Client: A tryptophan juts into the binding site on my target, an AMP-binding protein from Cupriavidus necator.

The target sequence is: MPRLTRHYAHWPAGVPHTLEADDSHLFLHLEQTAAAMPDKPAVDYYGRLTTFRQVHAEALALAGYLQQRLDVRRGDRVLLMMQNCPQFFMAFYAVLRCDAAVVAMNPMSTSEEIAYYAADSGARVLITTQDMLARVQGLLDEGRLSGCVVGAAGDFAGTPEQVPYLDIPDFVRAPRAIPERAGVHDFAAALAAGIAPGPMRARGAILPWSAIRRAPPAGPRAPC

The starting minibinder is: GFEEKLEKAEDIVDELEAEYPDGIRVWLIIIELDGEYTLILKVQDADGRTMLVYVDGDIIYLN

Co-folded model of the target and the binder:
């Protein structure tokens, strides 16, 4: 097991010197939370609640789809480019469940920036929303991406009729406009396919930074 | 290597602490697969705004 750092020669008591195997992987935390509090809201998106049970179940379905239909494999990178929405969380956890890494993209990224990060990371799959698809289309056409999963943010939001007192952004209110074409996969259809992922092998830990960064060794305080 | 990524994480946290004088709360998220490590910093500012910072990548803003 690797050491967390050699810089902490006077390590505080209780801070691990090596990463030990445990069930602290971020996806397993979602799974444990969904088991303990399945009906607790995880996301409130313009009046529509998505529970921990739902986030967990849909992350699993998306992970299965990514593996079976988009050939996402352990150790791969997957680009994630969308504003915060329920689909963002489902996709984030789905990629982790694939034993893959998220390459986070600024939602304002240009086509040139997307191409650069895809080439630099080796990622060939992008998960995004319909309002961003125009910037991605050329990369699909040129074969620089092998596929993208495209969501409509409104699929998991309240509607203006249901929550007339909320100011719902235009990209959320936009009608569905996900084209049927090669390389474009509808996020909602991917969830509905009901494909289970294979077994997970990655391990993890989540540590408060205060436990990693130590105070200087104990000594008398300066008079000031 | 893991140590190199941890040093980058420390540099990132130092920069963020300087940028947010009202303080930040930070967690280190470690993911390991076949000896390869992905380090992510979860960062929360004084207003409760949260972001994820991939040590070798870009920032994900959560709220």
């Amino acid at each position: 097991m690797p050491r967390l750092t050699r810089h902490y020669a006077h390590w505080p008591a209780g801070v691990p010197h090596t990463l030990e195997a445990d069930d602290s992987h971020l996806f397993l935390h979602l799974e444990q939370t969904a088991a303990a509090m399945p009906d607790k809201p995880a996301v409130d998106y313009y009046g529509r609640l998505t529970t921990f049970r739902q986030v967990h179940a849909e992350a699993l379905a998306l992970a299965g789809y990514l593996q079976q239909r988009l050939d996402v494999r352990r150790g791969d990178r997957v680009l994630l480019m969308m504003q915060n929405c329920p689909q963002f969380f489902m996709a984030f956890y789905a990629v982790l469940r694939c034993d893959a890494a998220v390459v986070a993209m600024n939602p304002m990224s240009t086509s040139e920036e997307i191409a650069y990060y895809a080439a630099d990371s080796g990622a060939r799959v992008l998960i995004t929303t319909q309002d961003m698809l125009a910037r991605v289309q050329g990369l699909l056409d040129e074969g620089r991406l092998s596929g993208c999963v495209v969501g409509a943010a409104g699929d998991f939001a309240g509607t203006p009729e249901q929550v007339p007192y909320l100011d719902i952004p235009d990209f959320v209110r936009a009608p569905r406009a996900i084209p049927e074409r090669a390389g474009v996969h509808d996020f909602a259809a991917a969830l509905a396919a009901g494909i289970a992922p294979g077994p997970m092998r990655a391990r993890g830990a989540i540590l408060p930074w205060s436990a990693i960064r130590r105070a200087p060794p104990a000594g008398p305080r300066a008079p000031c | 290597g893991f140590e190199e990524k941890l040093e980058k994480a420390e540099d990132i946290v130092d920069e963020l602490e300087a940028e947010y004088p009202d303080g930040i709360r930070v967690w280190l998220i470690i993911i390991e697969l076949d000896g390869e490590y992905t380090l992510i910093l979860k960062v929360q500012d004084a207003d409760g705004r949260t972001m994820l910072v991939y040590v070798d990548g870009d920032i994900i803003y959560l709220n």

How do they meet?

Consultant: That tryptophan is the target's Trp209, and the binder's first helix packs against it. The binder's first strand pairs with the target's backbone from Arg203 to Trp209, while its third strand and final loop cover a hydrophobic patch around the target's Phe88 and Phe92. All structures and binding outcomes here are computed, with no affinity measurements behind them.

Client: What happens to binding if the binder gets the swap Ile30Leu?

Consultant: It likely drops sharply. Ile30, in the first strand, forms a backbone hydrogen bond with the target's Ala205 and packs against it. With leucine, no reliable binding arrangement emerges. Isoleucine branches close to the backbone and favors strands, which may matter here.

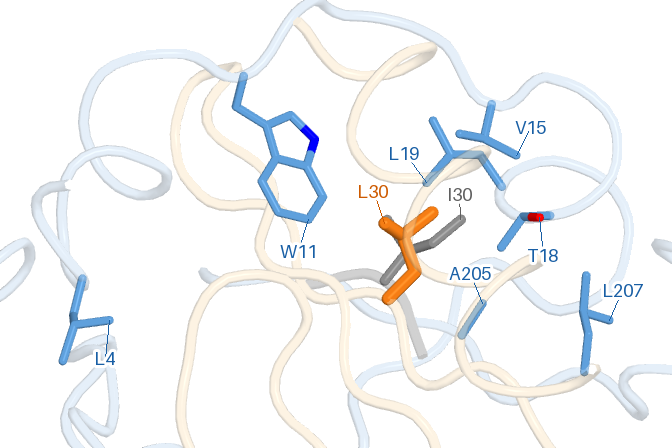
Ile30Leu near the target's Ala205 and Leu207, with the old side chain gray, the new one orange and target residues blue. Each close-up shows one of several predicted models, with close polar atoms joined by dashes; the description keeps to bonds found in a majority of the models.

Client: True or false: Tyr54Pro would outperform the starting design.

Consultant: True, it is predicted to, and it becomes the current lead. Tyrosine in the third strand rests on the target's Phe92 and Val102; proline keeps both and adds Ala104. Elsewhere, the binder's Ile40 gains the target's Leu96, though some contacts go, including a backbone hydrogen bond to the target's Asn84. Proline often disrupts strands, but its compact ring may sit more snugly on this patch.

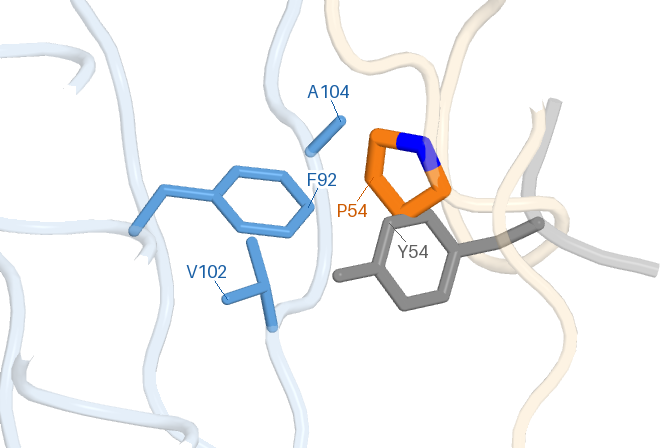
Tyr54Pro beside the target's Phe92, Val102 and Ala104.

Client: Is Leu28Gln predicted to improve on the current lead?

Consultant: No, it is a big step backward. Leu28, in the first strand, pairs with the backbone of the target's Leu207 and nestles against Trp209 and Ile212. The glutamine mutant cannot be placed with confidence. A polar amide is probably costly to bury among those oily side chains.

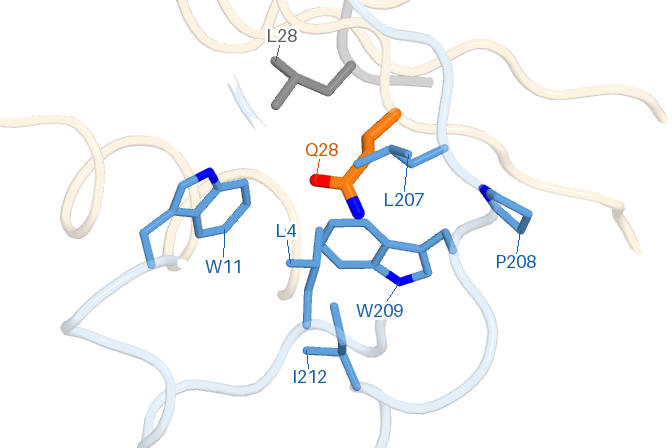
Leu28Gln with the target's Leu207, Trp209 and Ile212.

Client: Is Glu10Gln likely to strengthen binding?

Consultant: No, it probably weakens it greatly. In the current lead, this helix glutamate lies against the target's Trp209 and forms a salt bridge with Arg214. Glutamine keeps the packing but loses the bridge. The two are nearly the same shape, which suggests that negative charge matters beside this arginine-rich stretch.

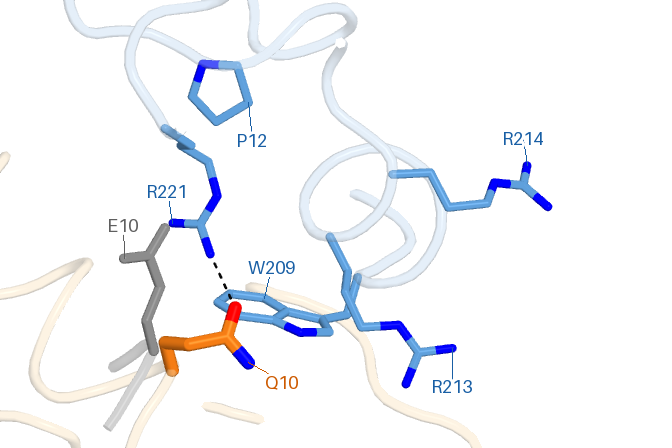
Glu10Gln near the target's Trp209, Arg213 and Arg214.

Client: What would you expect Asp58Glu to do to binding, if anything?

Consultant: Probably strengthen it, so the current lead now carries both Tyr54Pro and Asp58Glu. The loop aspartate has a backbone hydrogen bond with the target's Ala104, touches Asn106 and Tyr117, and hydrogen-bonds to that tyrosine. Glutamate keeps all but the tyrosine bond, and adds hydrogen bonds to the target's Ser109 and Asn106 backbone. The extra reach seems to outweigh approaching the target's like-charged Glu113.

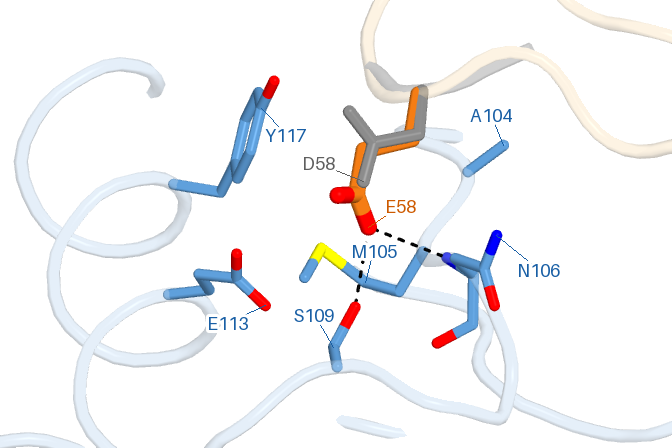
Asp58Glu among the target's Asn106, Ser109, Glu113 and Tyr117.

Client: What happens to binding in the Leu52Phe mutant?

Consultant: It likely falls a long way. Leu52, in the third strand, fits against the target's Leu26, Phe89 and Phe92. Phenylalanine leaves no trustworthy model of the complex. It is hydrophobic too, so the trouble may be a rigid ring too large for the space.

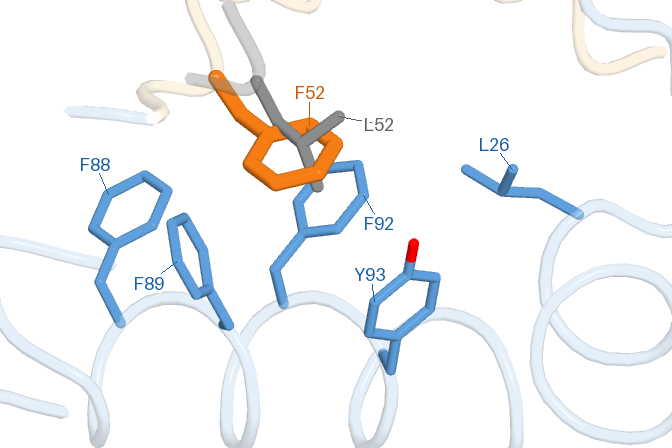
Leu52Phe facing the target's Leu26, Phe89 and Phe92.

Client: True or false: Glu58Asn would outperform the current lead.

Consultant: False, it is expected to fall far short. Asparagine retains the backbone bond with the target's Ala104 and touches Met105, but loses glutamate's contacts with Asn106, Ser109 and Tyr117. Shorter and uncharged, it appears unable to hold that polar cluster.

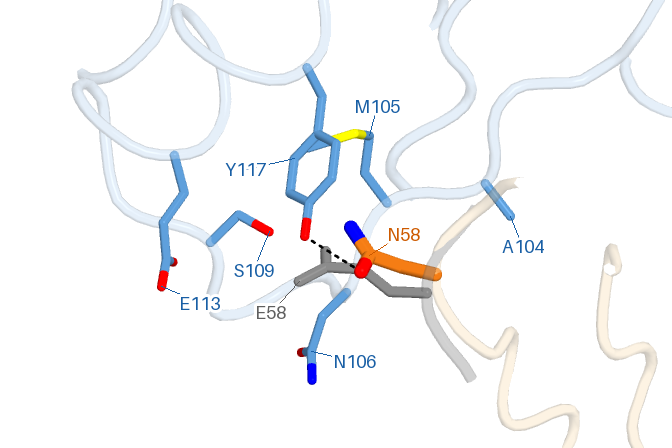
Glu58Asn with the target's Ala104, Met105, Asn106 and Ser109.

Client: Does Ile31Leu come out as an improvement?

Consultant: No, the prediction is much worse. Ile31, in the first strand, sits against the target's His25 and Leu96, and the leucine version has no dependable bound position. As at binder position 30, only the branching changes, so side-chain shape or strand preference is a plausible cause.

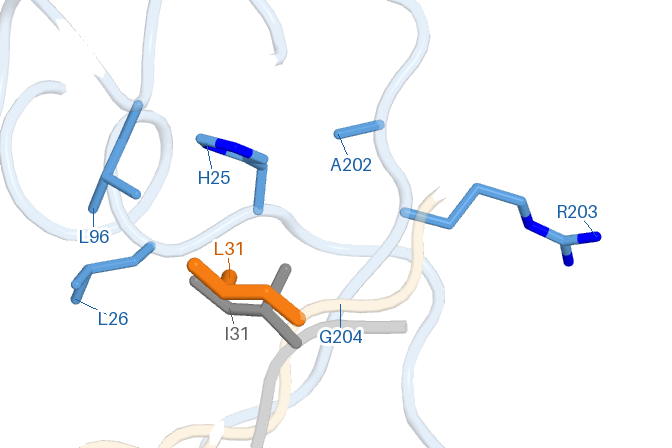
Ile31Leu next to the target's His25 and Leu96.

Client: Is Ala9Leu likely to tighten binding?

Consultant: No, it probably loosens it considerably. Both residues touch the target's Trp209 from the helix, but with leucine the binder shifts. Its Ile40 leaves the target's Phe92 and Leu96, while its final loop picks up other contacts. The added bulk may act as a wedge where alanine allows a close approach.

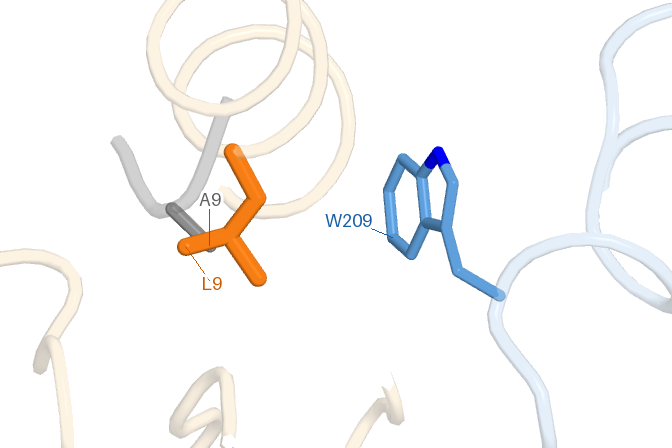
Ala9Leu against the target's Trp209.

Client: What would you expect from Glu58Met?

Consultant: Probably far weaker binding. Methionine leans on the target's Ala104 and Met105, and all of glutamate's hydrogen bonds disappear, including the backbone one. The binder's Ile40 and Leu52 also lose some packing. Length alone seems insufficient: this position apparently needs a polar tip as well.

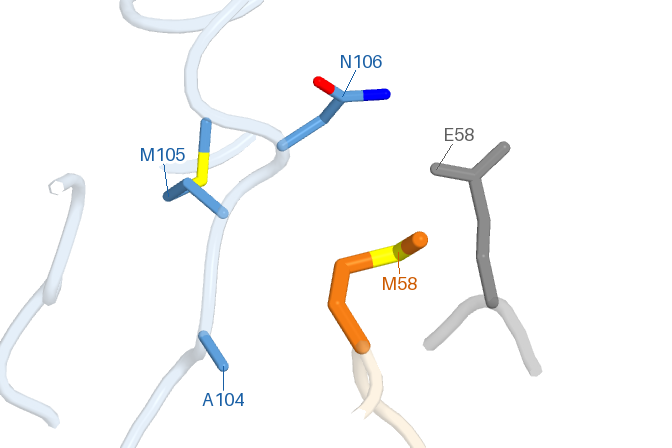
Glu58Met near the target's Ala104, Met105 and Asn106, with the old binder overlaid on the new pose.

Client: What happens to binding with Glu10Tyr?

Consultant: It likely goes down. In the current lead as now modelled, Glu10 packs against the target's Trp209 without the earlier salt bridge. Tyrosine keeps that packing, adds the target's Arg214 and hydrogen-bonds to the Ile212 backbone. However, the binder moves, and its Leu6 and Ile40 lose the target's Trp209 and Leu96, respectively. The new contacts may only partly repay that shift and the missing charge.

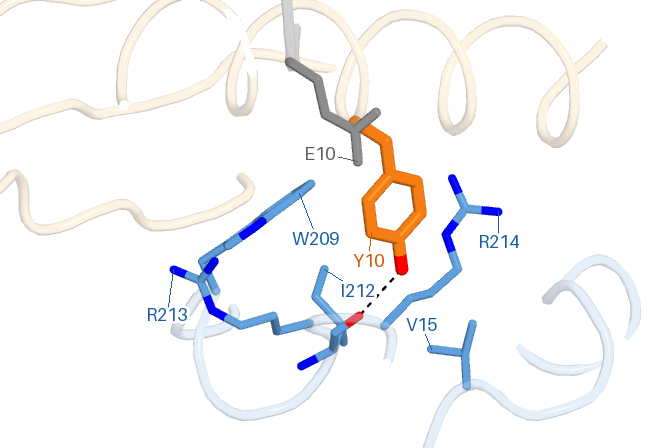
Glu10Tyr by the target's Trp209, Ile212 and Arg214.

Client: True or false: Glu10Arg would beat the current lead.

Consultant: False, it is predicted to do far worse. Arginine still touches the target's Trp209, while the binder's Leu52 slips off the target's Leu26 and Phe89. A positive charge near the target's Arg213 and Arg214 is plausibly unwelcome, consistent with glutamate outperforming every replacement here.

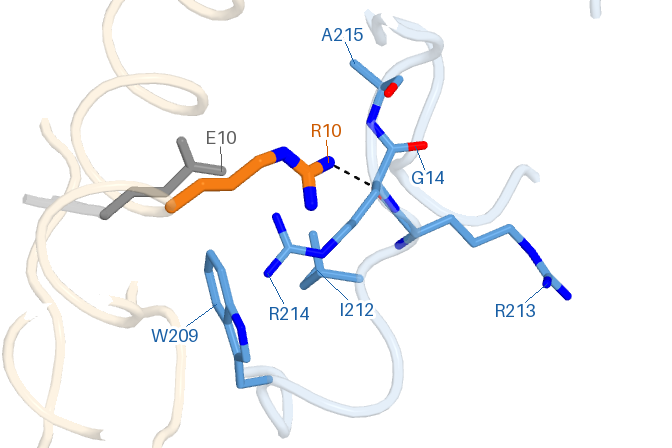
Glu10Arg alongside the target's Trp209, Arg213 and Arg214.

Client: Is Asp56Leu predicted to be an improvement?

Consultant: No, a step backward. Asp56, in a loop, shares a backbone hydrogen bond with the target's Ala104. Leucine loses it and brushes the target's Arg77 instead, and the binder's Ile60 and Asn63 let go of the target's Phe88 and Gln83. Aspartate may support a loop shape that presents the backbone for pairing.

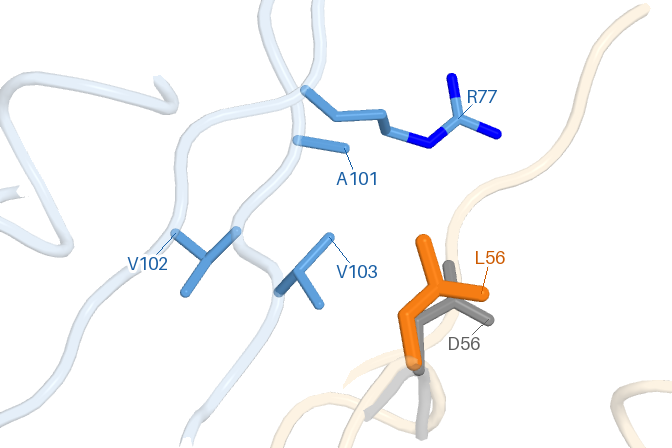
Asp56Leu near the target's Arg77, Val102 and Val103.

Client: Is Leu6Met likely to strengthen binding?

Consultant: No, it probably weakens it a great deal. Both side chains reach from the helix to the target's Pro12 and Trp209. Elsewhere, the binder gains a touch on the target's His10 and loses contacts with Phe89 and Gln83. These modest changes don't explain so large a drop.

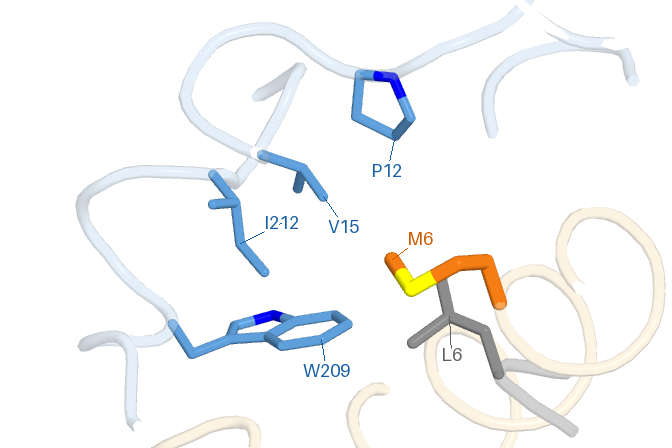
Leu6Met with the target's Pro12 and Trp209.

Client: What would you expect Leu33Arg to do to the strength of binding?

Consultant: Probably reduce it severely. Leu33, at the end of the first strand, lies against the target's Arg74, Arg201 and Ala202. The arginine mutant yields no convincing complex. Leucine can pack along the nonpolar stems of those arginines, whereas another positive charge would presumably be repelled.

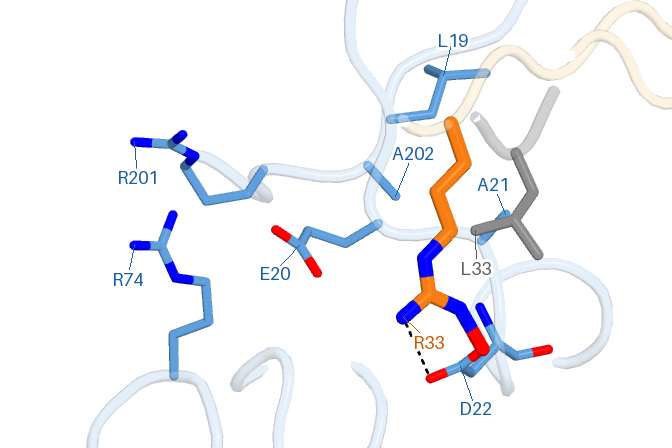
Leu33Arg beside the target's Arg74, Arg201 and Ala202.

Client: Which design comes out best overall?

Consultant: The one carrying Tyr54Pro and Asp58Glu. It is predicted to bind far better than the starting design, and its interface is modelled with confidence.

Its sequence is: GFEEKLEKAEDIVDELEAEYPDGIRVWLIIIELDGEYTLILKVQDADGRTMLVPVDGEIIYLN

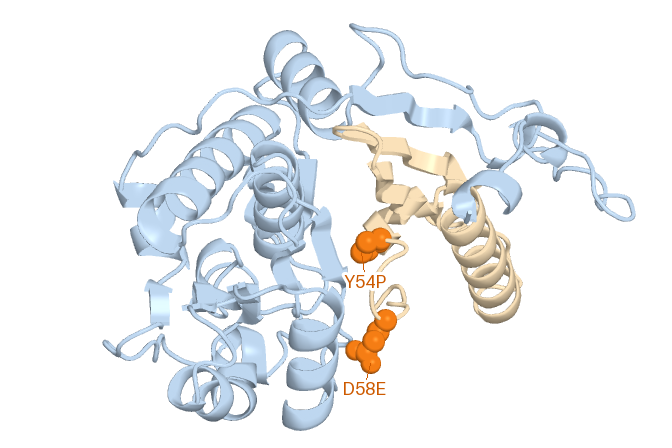
The whole final complex, with the target pale blue, the binder pale orange and the side chains that differ from the start as orange spheres.

Client: So what does this target want from a binder?

Consultant: The predictions favor a first strand, binder residues 26 to 32, paired with the target's backbone. It does best with branched isoleucines at 30 and 31, and leucine at 28 against the target's Trp209 and Ile212. Around that tryptophan, they favor leucine at binder position 6, small alanine at 9 and acidic glutamate at 10.

On the hydrophobic patch around the target's Phe92, they favor moderate size: leucine at binder position 52 and proline at 54, both ahead of the aromatic alternatives. In the following loop, they prefer aspartate at 56, whose backbone pairs with the target's Ala104, and glutamate at 58, long and polar enough to reach the target's Asn106 and Ser109.

By the same predictions, avoid extra bulk at binder positions 9 and 52, a polar group at 28, hydrophobic replacements at 56 and 58, and positive charge at 10 or 33, where the target's arginines are close. Even swaps as mild as isoleucine to leucine are predicted to be costly in the paired strand.